A nanobody against the UPF0235 protein CL574_03825

An alanine on a helix is the most distinctive residue of this site: its side chain is a mere methyl group, yet aromatic residues of the binder gather around it. It belongs to the target, the UPF0235 protein CL574_03825 from Sphingomonadales, and the binder is a nanobody of 119 residues.

Target sequence: MKRSVAEFPDRAELHAILDPEGRVRVKATPGARQDTMKIEEGRLVIKTRAKPQDGAANRALCEMLALAYGVAKSRCQLIRGDTARDKSFRIEI

Starting nanobody: EVQLLESGGGEVQPGGSLRLSCAASGFTVSSSFMSWYRQAPGKQREWVSFINTSGSTEYAESVKGRFTISRDNAKNTLYLQMSSLRAEDTAVYYCARLEDDGGDFRHVWGQGTLVTVKP

Backbone model:
């Protein structure tokens, strides 16, 4: 049985892949059966149950990123890829 | 006193290989979260690879299958074995230790070593 939230990578790993401006690349899959997050090749691969419509996926991604990085939701901002699966977020640590 | 000293950079032909070294003092590499980063001219520093405290590794997409991170406990040294080098691998390569100070993560950086892949 796993010791922690199995859905999120360790915080040290999450911090390692941030760029100097606190940005991370995300590949998003909305409408998934469950919420998951993993690191693949220097990006976060995130699946969310949220639908791709009306900004719901982007809001869900911000919530998941905030939980994973241990910051308030207001410290996670979508920078690029508003309507794309390949996105970039800024995380204010 | 914590110090990181990179070496092993130089000029190499496309398809060539280099091994970068990062000699560490003031802490134990084999029990630390260690990373390699690189910065190409005019670009931001980007993550290349890490090895976590349990020895698990990850690689950026651009280097996976060509680069291997490793460490030597006896020499307290981190390595990056680079093969099948390409022009886009030209950069200053930095060794880094990630420190966790009560939830405040910060990098301790080396000075960098230049890798140039020439046509």
């Amino acid at each position: 049985m796993k010791r922690s939230v199995a859905e999120f990578p360790d915080r040290a790993e999450l911090h390692a892949i941030l760029d100097p401006e606190g940005r991370v690349r995300v590949k998003a899959t909305p409408g998934a059966r469950q919420d998951t997050m993993k690191i693949e090749e220097g990006r976060l691969v995130i699946k969310t149950r949220a639908k791709p419509q009306d900004g719901a996926a982007n809001r869900a991604l911000c919530e998941m990123l905030a939980l994973a990085y241990g910051v308030a939701k207001s410290r996670c901002q979508l920078i690029r890829g508003d309507t794309a699966r390949d996105k970039s977020f800024r995380i204010e640590i | 006193e914590v110090q990181l000293l990179e070496s092993g950079g130089g000029e190499v032909q496309p398809g060539g290989s280099l091994r970068l070294s990062c000699a560490a003092s003031g802490f134990t590499v084999s029990s630390s979260f260690m990373s390699w980063y690189r910065q190409a001219p005019g670009k931001q520093r980007e993550w290349v690879s890490f090895i976590n405290t349990s020895g698990s590794t990850e690689y950026a997409e651009s280097v996976k299958g060509r680069f291997t991170i490793s460490r030597d406990n006896a020499k307290n040294t981190l390595y990056l074995q680079m093969s099948s080098l390409r022009a886009e691998d030209t950069a200053v390569y930095y060794c880094a230790r990630l420190e966790d100070d009560g939830g405040d993560f910060r990098h301790v950086w080396g000075q960098g070593t230049l890798v140039t892949v020439k046509p």

All structures here are computed, and every verdict on binding is a prediction drawn from them, not a measurement. Residues are numbered sequentially along each chain, not by an antibody scheme.

The alanine is target Ala16. Binder Phe33 and Trp47 rest against it, and binder Tyr37 hydrogen-bonds to its backbone. Along the same helix, CDR3 covers target Arg11, Ala12 and His15, while CDR2 meets target Glu13. Framework residues Glu61 and Lys64 reach Glu41 in a target loop. This design is the running best at the outset.

Variant 1. The substitutions S35D, N52S and L98Y are made together. Ser35 in CDR1 grazes target Ala16, Asn52 in CDR2 hydrogen-bonds to target Glu13, and Leu98 in CDR3 lies against target Ala12. The modelled interface deteriorates, and no reliable placement of the nanobody emerges. A buried charge, a lost hydrogen bond or an oversized ring could each be responsible, but their effects cannot be separated here.

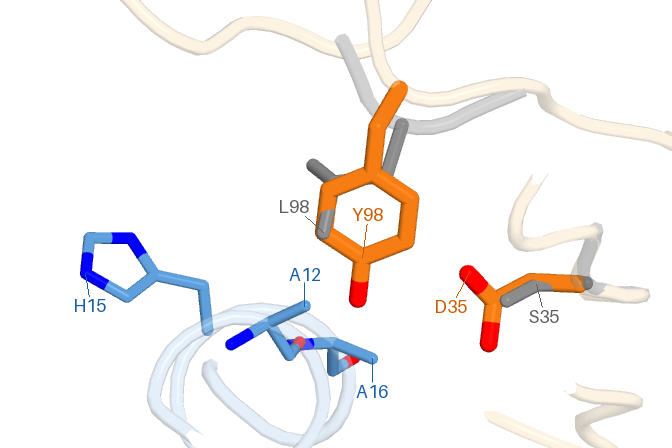
Binder L98Y and S35D laid onto the earlier pose, with old side chains in gray, new ones in orange, and target Ala12, His15 and Ala16 in blue. Throughout, dashed lines are the polar contacts of just the one model drawn; the description keeps to bonds found in a majority of the models.

Variant 2. F105P replaces a CDR3 phenylalanine that lies across target Arg11, Ala12 and His15. With proline there, the modelled interface deteriorates. The arrangement of the complex becomes uncertain. Proline offers much less surface than a phenyl ring and also restricts the backbone, so it may both uncover the helix and reshape the loop.

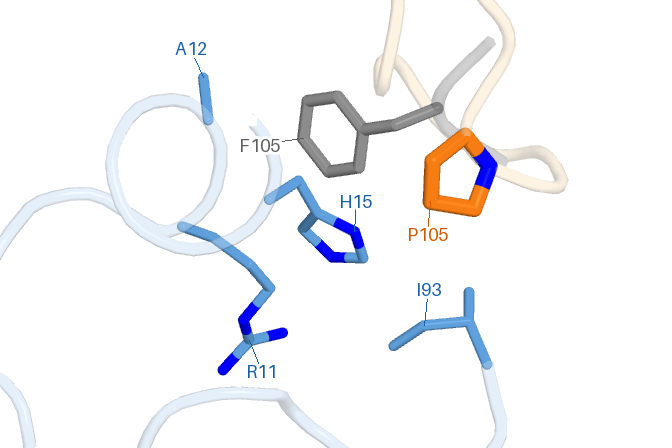
Binder F105P with target Arg11, Ala12, His15 and Ile93.

Variant 3. S35M is combined with E58R and Y59R in CDR2. The original residues make only glancing contact: Ser35 with target Ala16, Glu58 with target Ile39 and Glu41, and Tyr59 with target Glu41 and Gly42. The modelled interface improves, and all three substitutions enter the running best. Met35 presses on target Ala16, while Arg59 stays peripheral. Arg58 forms a salt bridge with target Glu13, leans on target Ile39 and hydrogen-bonds to its backbone. Elsewhere, binder Tyr37 gains a hydrogen bond to the backbone of target Leu18, and binder Phe50 reaches target Ala16 and Ile17. Replacing negative with positive charge near the target's glutamates is a plausible benefit, though this variant singles out no substitution.

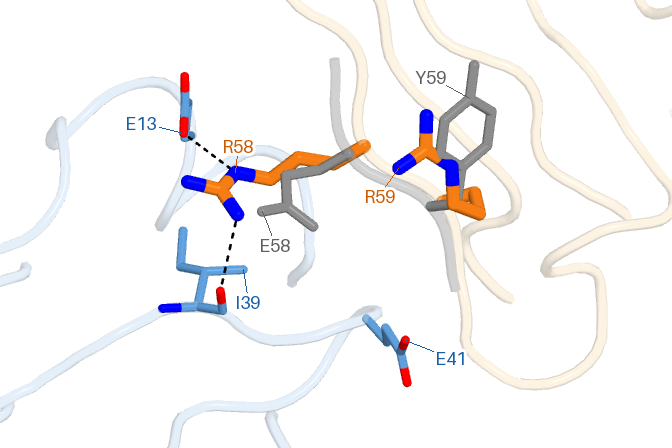
Binder E58R and Y59R with target Glu13, Ile39 and Glu41.

Variant 4. Here the substitutions are F50D, R58K and H107F. Phe50 in CDR2 covers target Glu13, Ala16 and Ile17, Arg58 engages target Glu13 and Ile39, and His107 in CDR3 brushes target His15 and Ala16. The modelled interface deteriorates sharply, leaving no trustworthy structure to inspect. Aspartate is a natural suspect, since it puts an acid beside target Glu13 in place of a nonpolar ring, but the other changes may contribute.

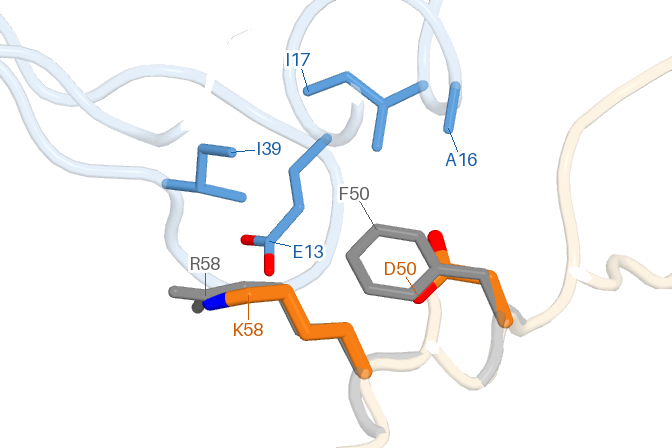
Binder R58K and F50D laid onto the earlier pose, with target Glu13, Ala16, Ile17 and Ile39.

Variant 5. M35E exchanges the methionine resting on target Ala16 for an acid of similar length. The result is a large deterioration of the modelled interface, and the nanobody cannot be placed with confidence. A carboxylate facing a methyl group probably gives up its water without gaining a polar partner.

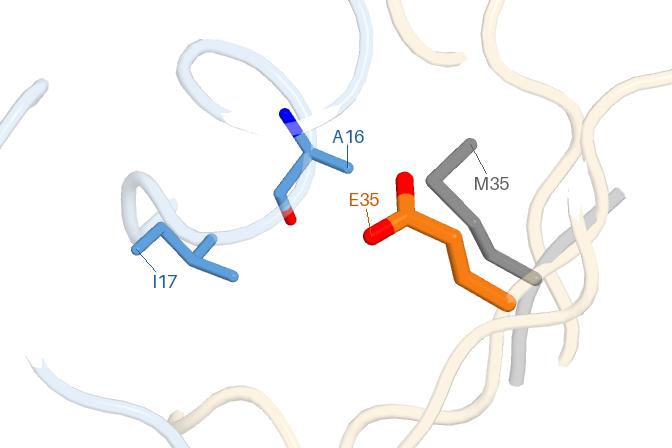
Binder M35E with target Ala16 and Ile17.

Variant 6. M35F turns the same methionine, against target Ala16, into an aromatic residue. Again the modelled interface deteriorates severely, with no dependable set of contacts. Being nonpolar is evidently not enough, and the rigid ring is likely too bulky for the space.

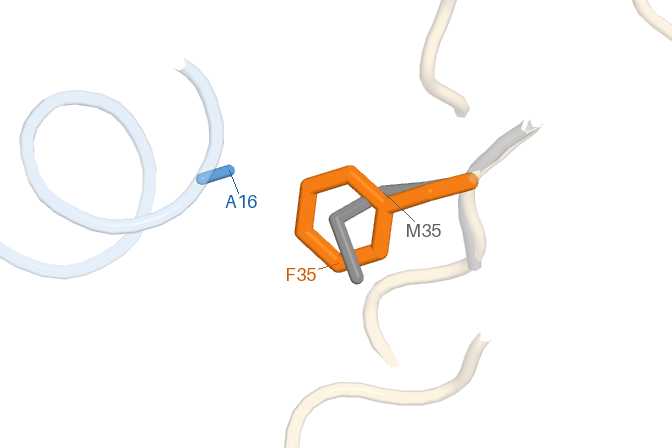
Binder M35F laid onto the earlier pose, with target Ala16.

Variant 7. F105L puts a branched aliphatic side chain in place of the ring that spans target Arg11, Ala12 and His15. Conservative as this looks, the modelled interface deteriorates greatly, and the binding geometry is unresolved. Taken with the proline variant, this suggests that the position depends on the breadth and flatness of phenylalanine.

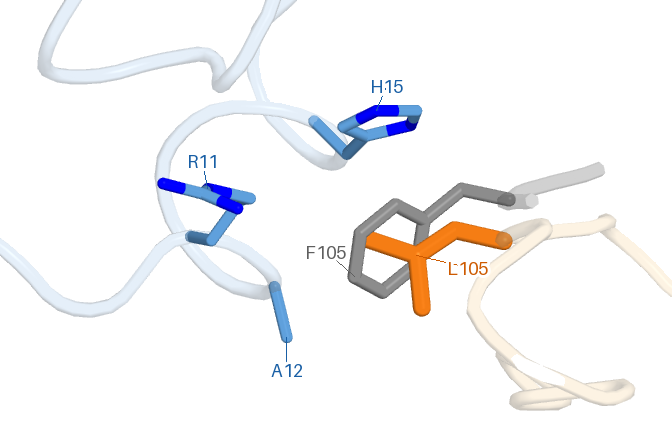
Binder F105L with target Arg11, Ala12 and His15.

Variant 8. H107E changes the CDR3 histidine that lightly touches target His15 and Ala16. The modelled interface deteriorates, and no convincing complex is predicted. So faint an original contact explains little, although an added acid may be unwelcome beside a partly nonpolar site that already carries negative charges.

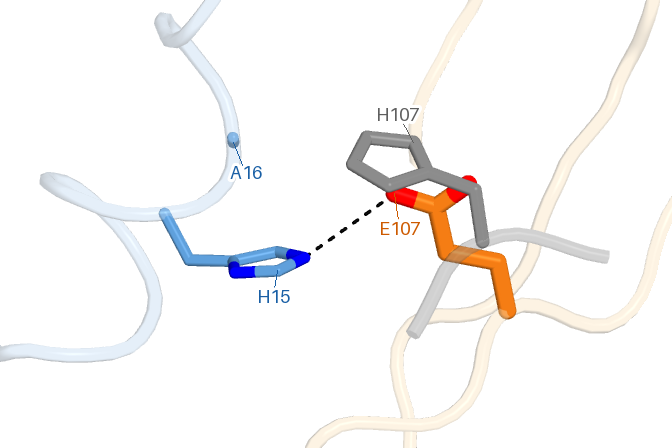
Binder H107E with target His15 and Ala16.

Variant 9. In CDR1, F33R replaces the ring that sits over target Ala12, Glu13 and Ala16. Relative to the running best, the modelled interface deteriorates. Arg33 keeps only the contact with target Ala12. Binder Leu98 gains target His15, but binder Phe50 loses target Ile17, and binder Arg58 loses its hydrogen bond to target Ile39. The new arginine makes no salt bridge with target Glu13, so nonpolar coverage seems to matter more here than charge.

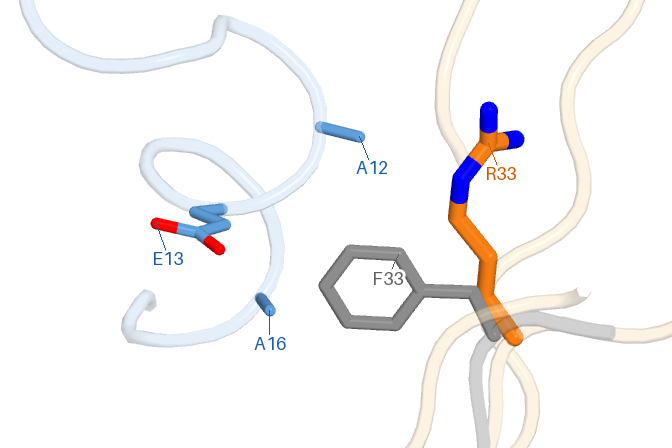
Binder F33R with target Ala12, Glu13 and Ala16.

Variant 10. R58K is now made alone, at the arginine that pairs with target Glu13 and contacts target Ile39. The modelled interface holds roughly steady, and the running best keeps arginine. Lys58 preserves the salt bridge but not the contacts with target Ile39, which implies that the positive charge is the main contribution. It also points to F50D, H107F or both as the likely trouble in variant 4.

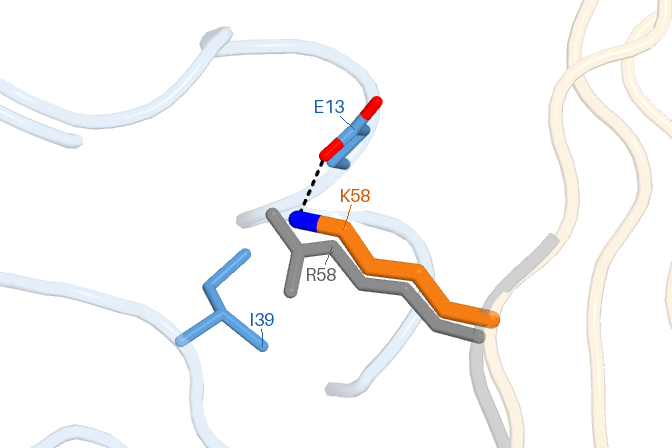
Binder R58K with target Glu13 and Ile39.

Variant 11. L98F enlarges the CDR3 leucine lying against target Ala12. A steep deterioration of the modelled interface follows, and the nanobody has no well-defined position. An aromatic ring probably crowds the helix here, a reading that also fits the tyrosine in variant 1.

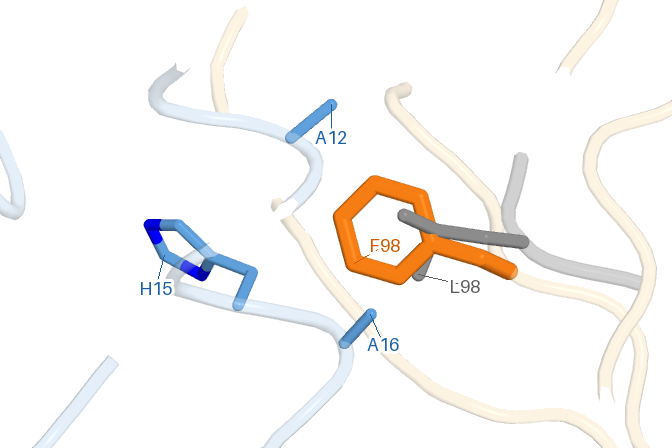
Binder L98F with target Ala12, His15 and Ala16.

Variant 12. M35S returns the methionine on target Ala16 to the starting serine. The modelled interface improves greatly, and this becomes the running best. Ser35 only skims target Ala16. Binder Gln44 gains contact with target Pro20, while binder Tyr37 loses its bond to target Leu18 and binder Phe50 loses target Ile17. These contacts do not explain so large a gain, though a small neutral residue may let the helix settle with less strain. Because this design differs from the start only by E58R and Y59R, that pair appears to have carried variant 3 despite the methionine.

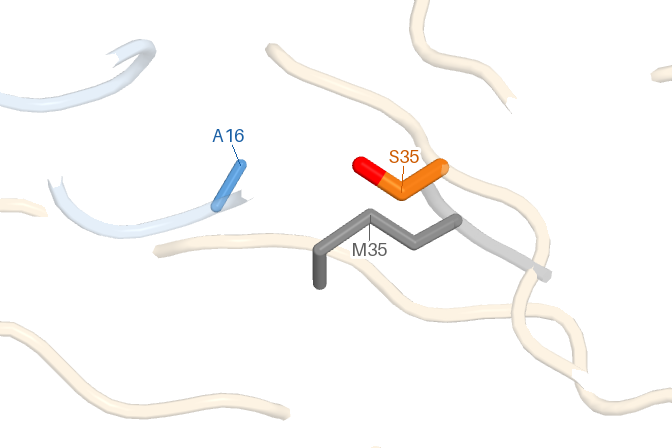
Binder M35S with target Ala16.

Variant 13. N52R swaps the asparagine that hydrogen-bonds to target Glu13 for a long, basic residue. The modelled interface deteriorates badly, and no new contacts can be assigned reliably. Opposite charges help only if the geometry allows them to pair, and arginine may be too long for a gap that asparagine already spans.

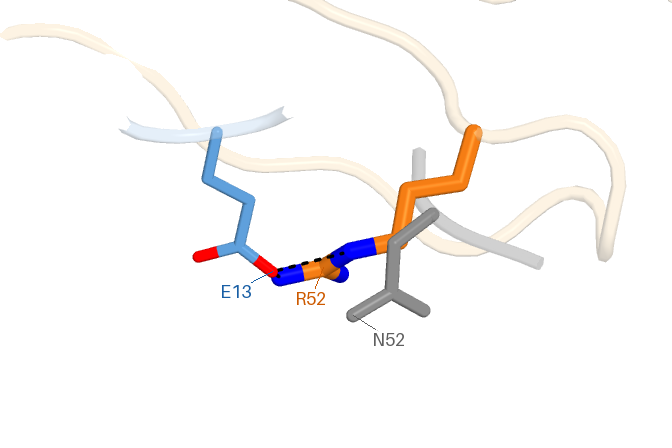
Binder N52R with target Glu13.

Variant 14. F33I trades the ring over target Ala12, Glu13 and Ala16 for a smaller, branched side chain. With this substitution the modelled interface improves, and Ile33 joins the running best. It touches the same target residues as the ring did. Binder Tyr37 regains its hydrogen bond to the backbone of target Leu18, and binder Phe50 regains target Ile17. Binder Gln44 gives up target Pro20 and a hydrogen bond to target Glu21, bonding instead to target Arg23. The compact isoleucine likely keeps the nonpolar coverage while letting its neighbours fit more closely.

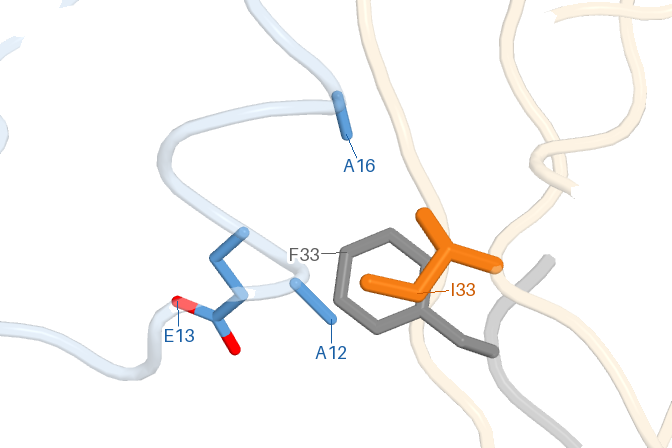
Binder F33I with target Ala12, Glu13 and Ala16.

Variant 15. R58H replaces the arginine that forms a salt bridge with target Glu13 and bonds to the backbone of target Ile39. The modelled interface deteriorates. His58 makes only a faint contact with target Glu13. Histidine is shorter and mostly uncharged at neutral pH, which probably explains why it cannot stand in as lysine does.

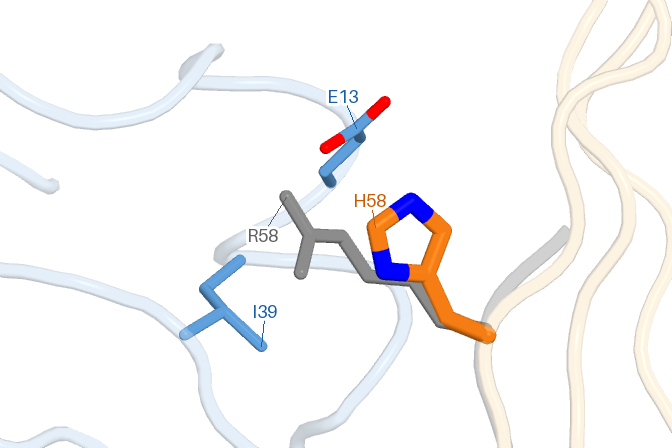
Binder R58H with target Glu13 and Ile39.

Variant 16. R58N places a neutral amide where the same arginine engages target Glu13 and Ile39. Here too the modelled interface deteriorates. Asn58 merely brushes target Ile39, Glu41 and Gly42, and the salt bridge is gone. Polarity alone seems a poor replacement for reach and positive charge.

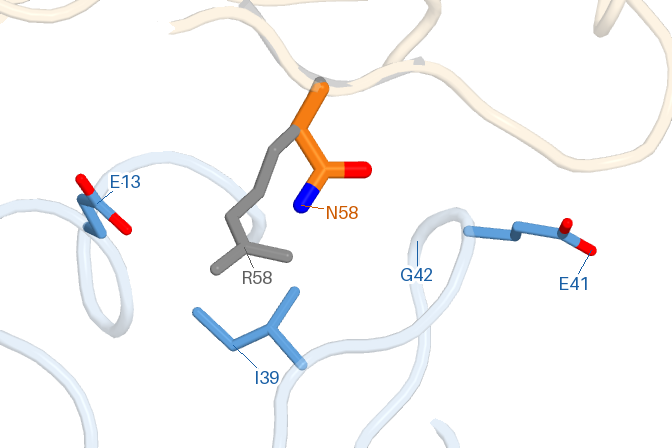
Binder R58N with target Glu13, Ile39, Glu41 and Gly42.

Variant 17. F50A shortens the side chain covering target Glu13, Ala16 and Ile17 to a methyl group. The deterioration of the modelled interface is large. Ala50 has no persistent contact with the target, and binder Glu61 loses its main-chain hydrogen bond with target Glu41. Removing the ring probably leaves a cavity and loosens the fit against the neighbouring loop.

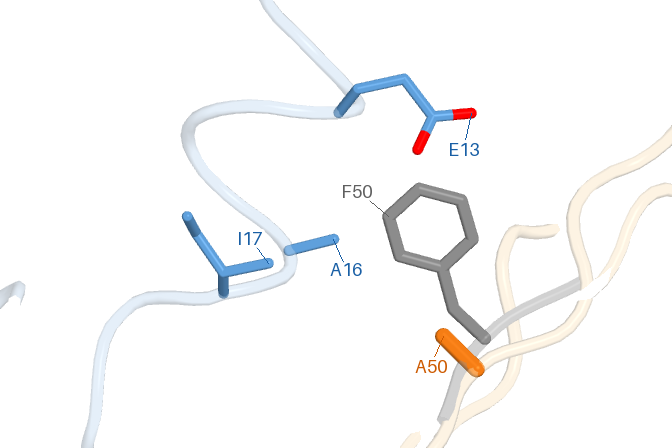
Binder F50A with target Glu13, Ala16 and Ile17.

The best design overall is variant 14, which differs from the start by F33I, E58R and Y59R. Its modelled interface is greatly improved over the starting one and is predicted with confidence.

Final nanobody: EVQLLESGGGEVQPGGSLRLSCAASGFTVSSSIMSWYRQAPGKQREWVSFINTSGSTRRAESVKGRFTISRDNAKNTLYLQMSSLRAEDTAVYYCARLEDDGGDFRHVWGQGTLVTVKP

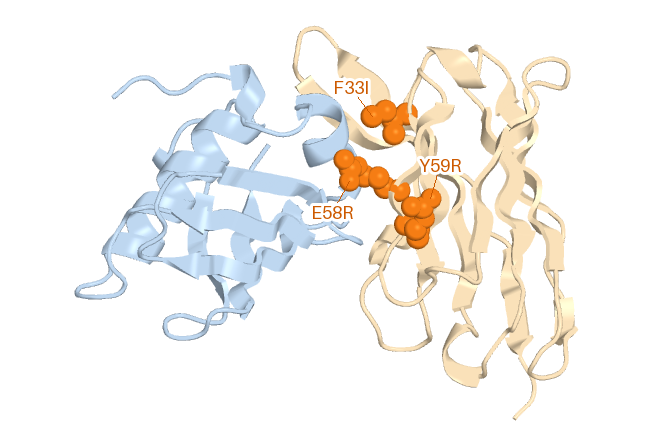
The whole final complex, with the target in pale blue, the binder in pale orange and the side chains that differ from the start as orange spheres.

Against this target, the predictions favor a closely fitted nonpolar surface over the helix from Arg11 to Ile17. On the binder, that means phenylalanine at 50 and 105, leucine at 98, and isoleucine in preference to phenylalanine at 33. Position 35, facing target Ala16, does best with a small neutral serine. For target Glu13, the predictions favor a short hydrogen-bonding asparagine at binder position 52 and a long cation, arginine or lysine, at 58. Arg59 is retained, but its own contribution is never isolated.

The binder's framework completes the modelled interface, although no variant tests these residues. Tyr37 bonds to the backbone of target Ala16 and Leu18, Trp47 covers target Ile17 and Gly42, Arg45 and Trp109 meet target Pro20, Gln44 bonds to target Arg23, and Glu61 and Lys64 hold target Glu41.

In the binder, the predictions disfavor bulk at 35, an aromatic ring at 98, acids at 35 or 107, smaller side chains at 50 or 105, and short neutral residues at 58. They also disfavor arginine at 33 or 52, so positive charge near target Glu13 is expected to help only where the side chain has the room and reach to pair with it.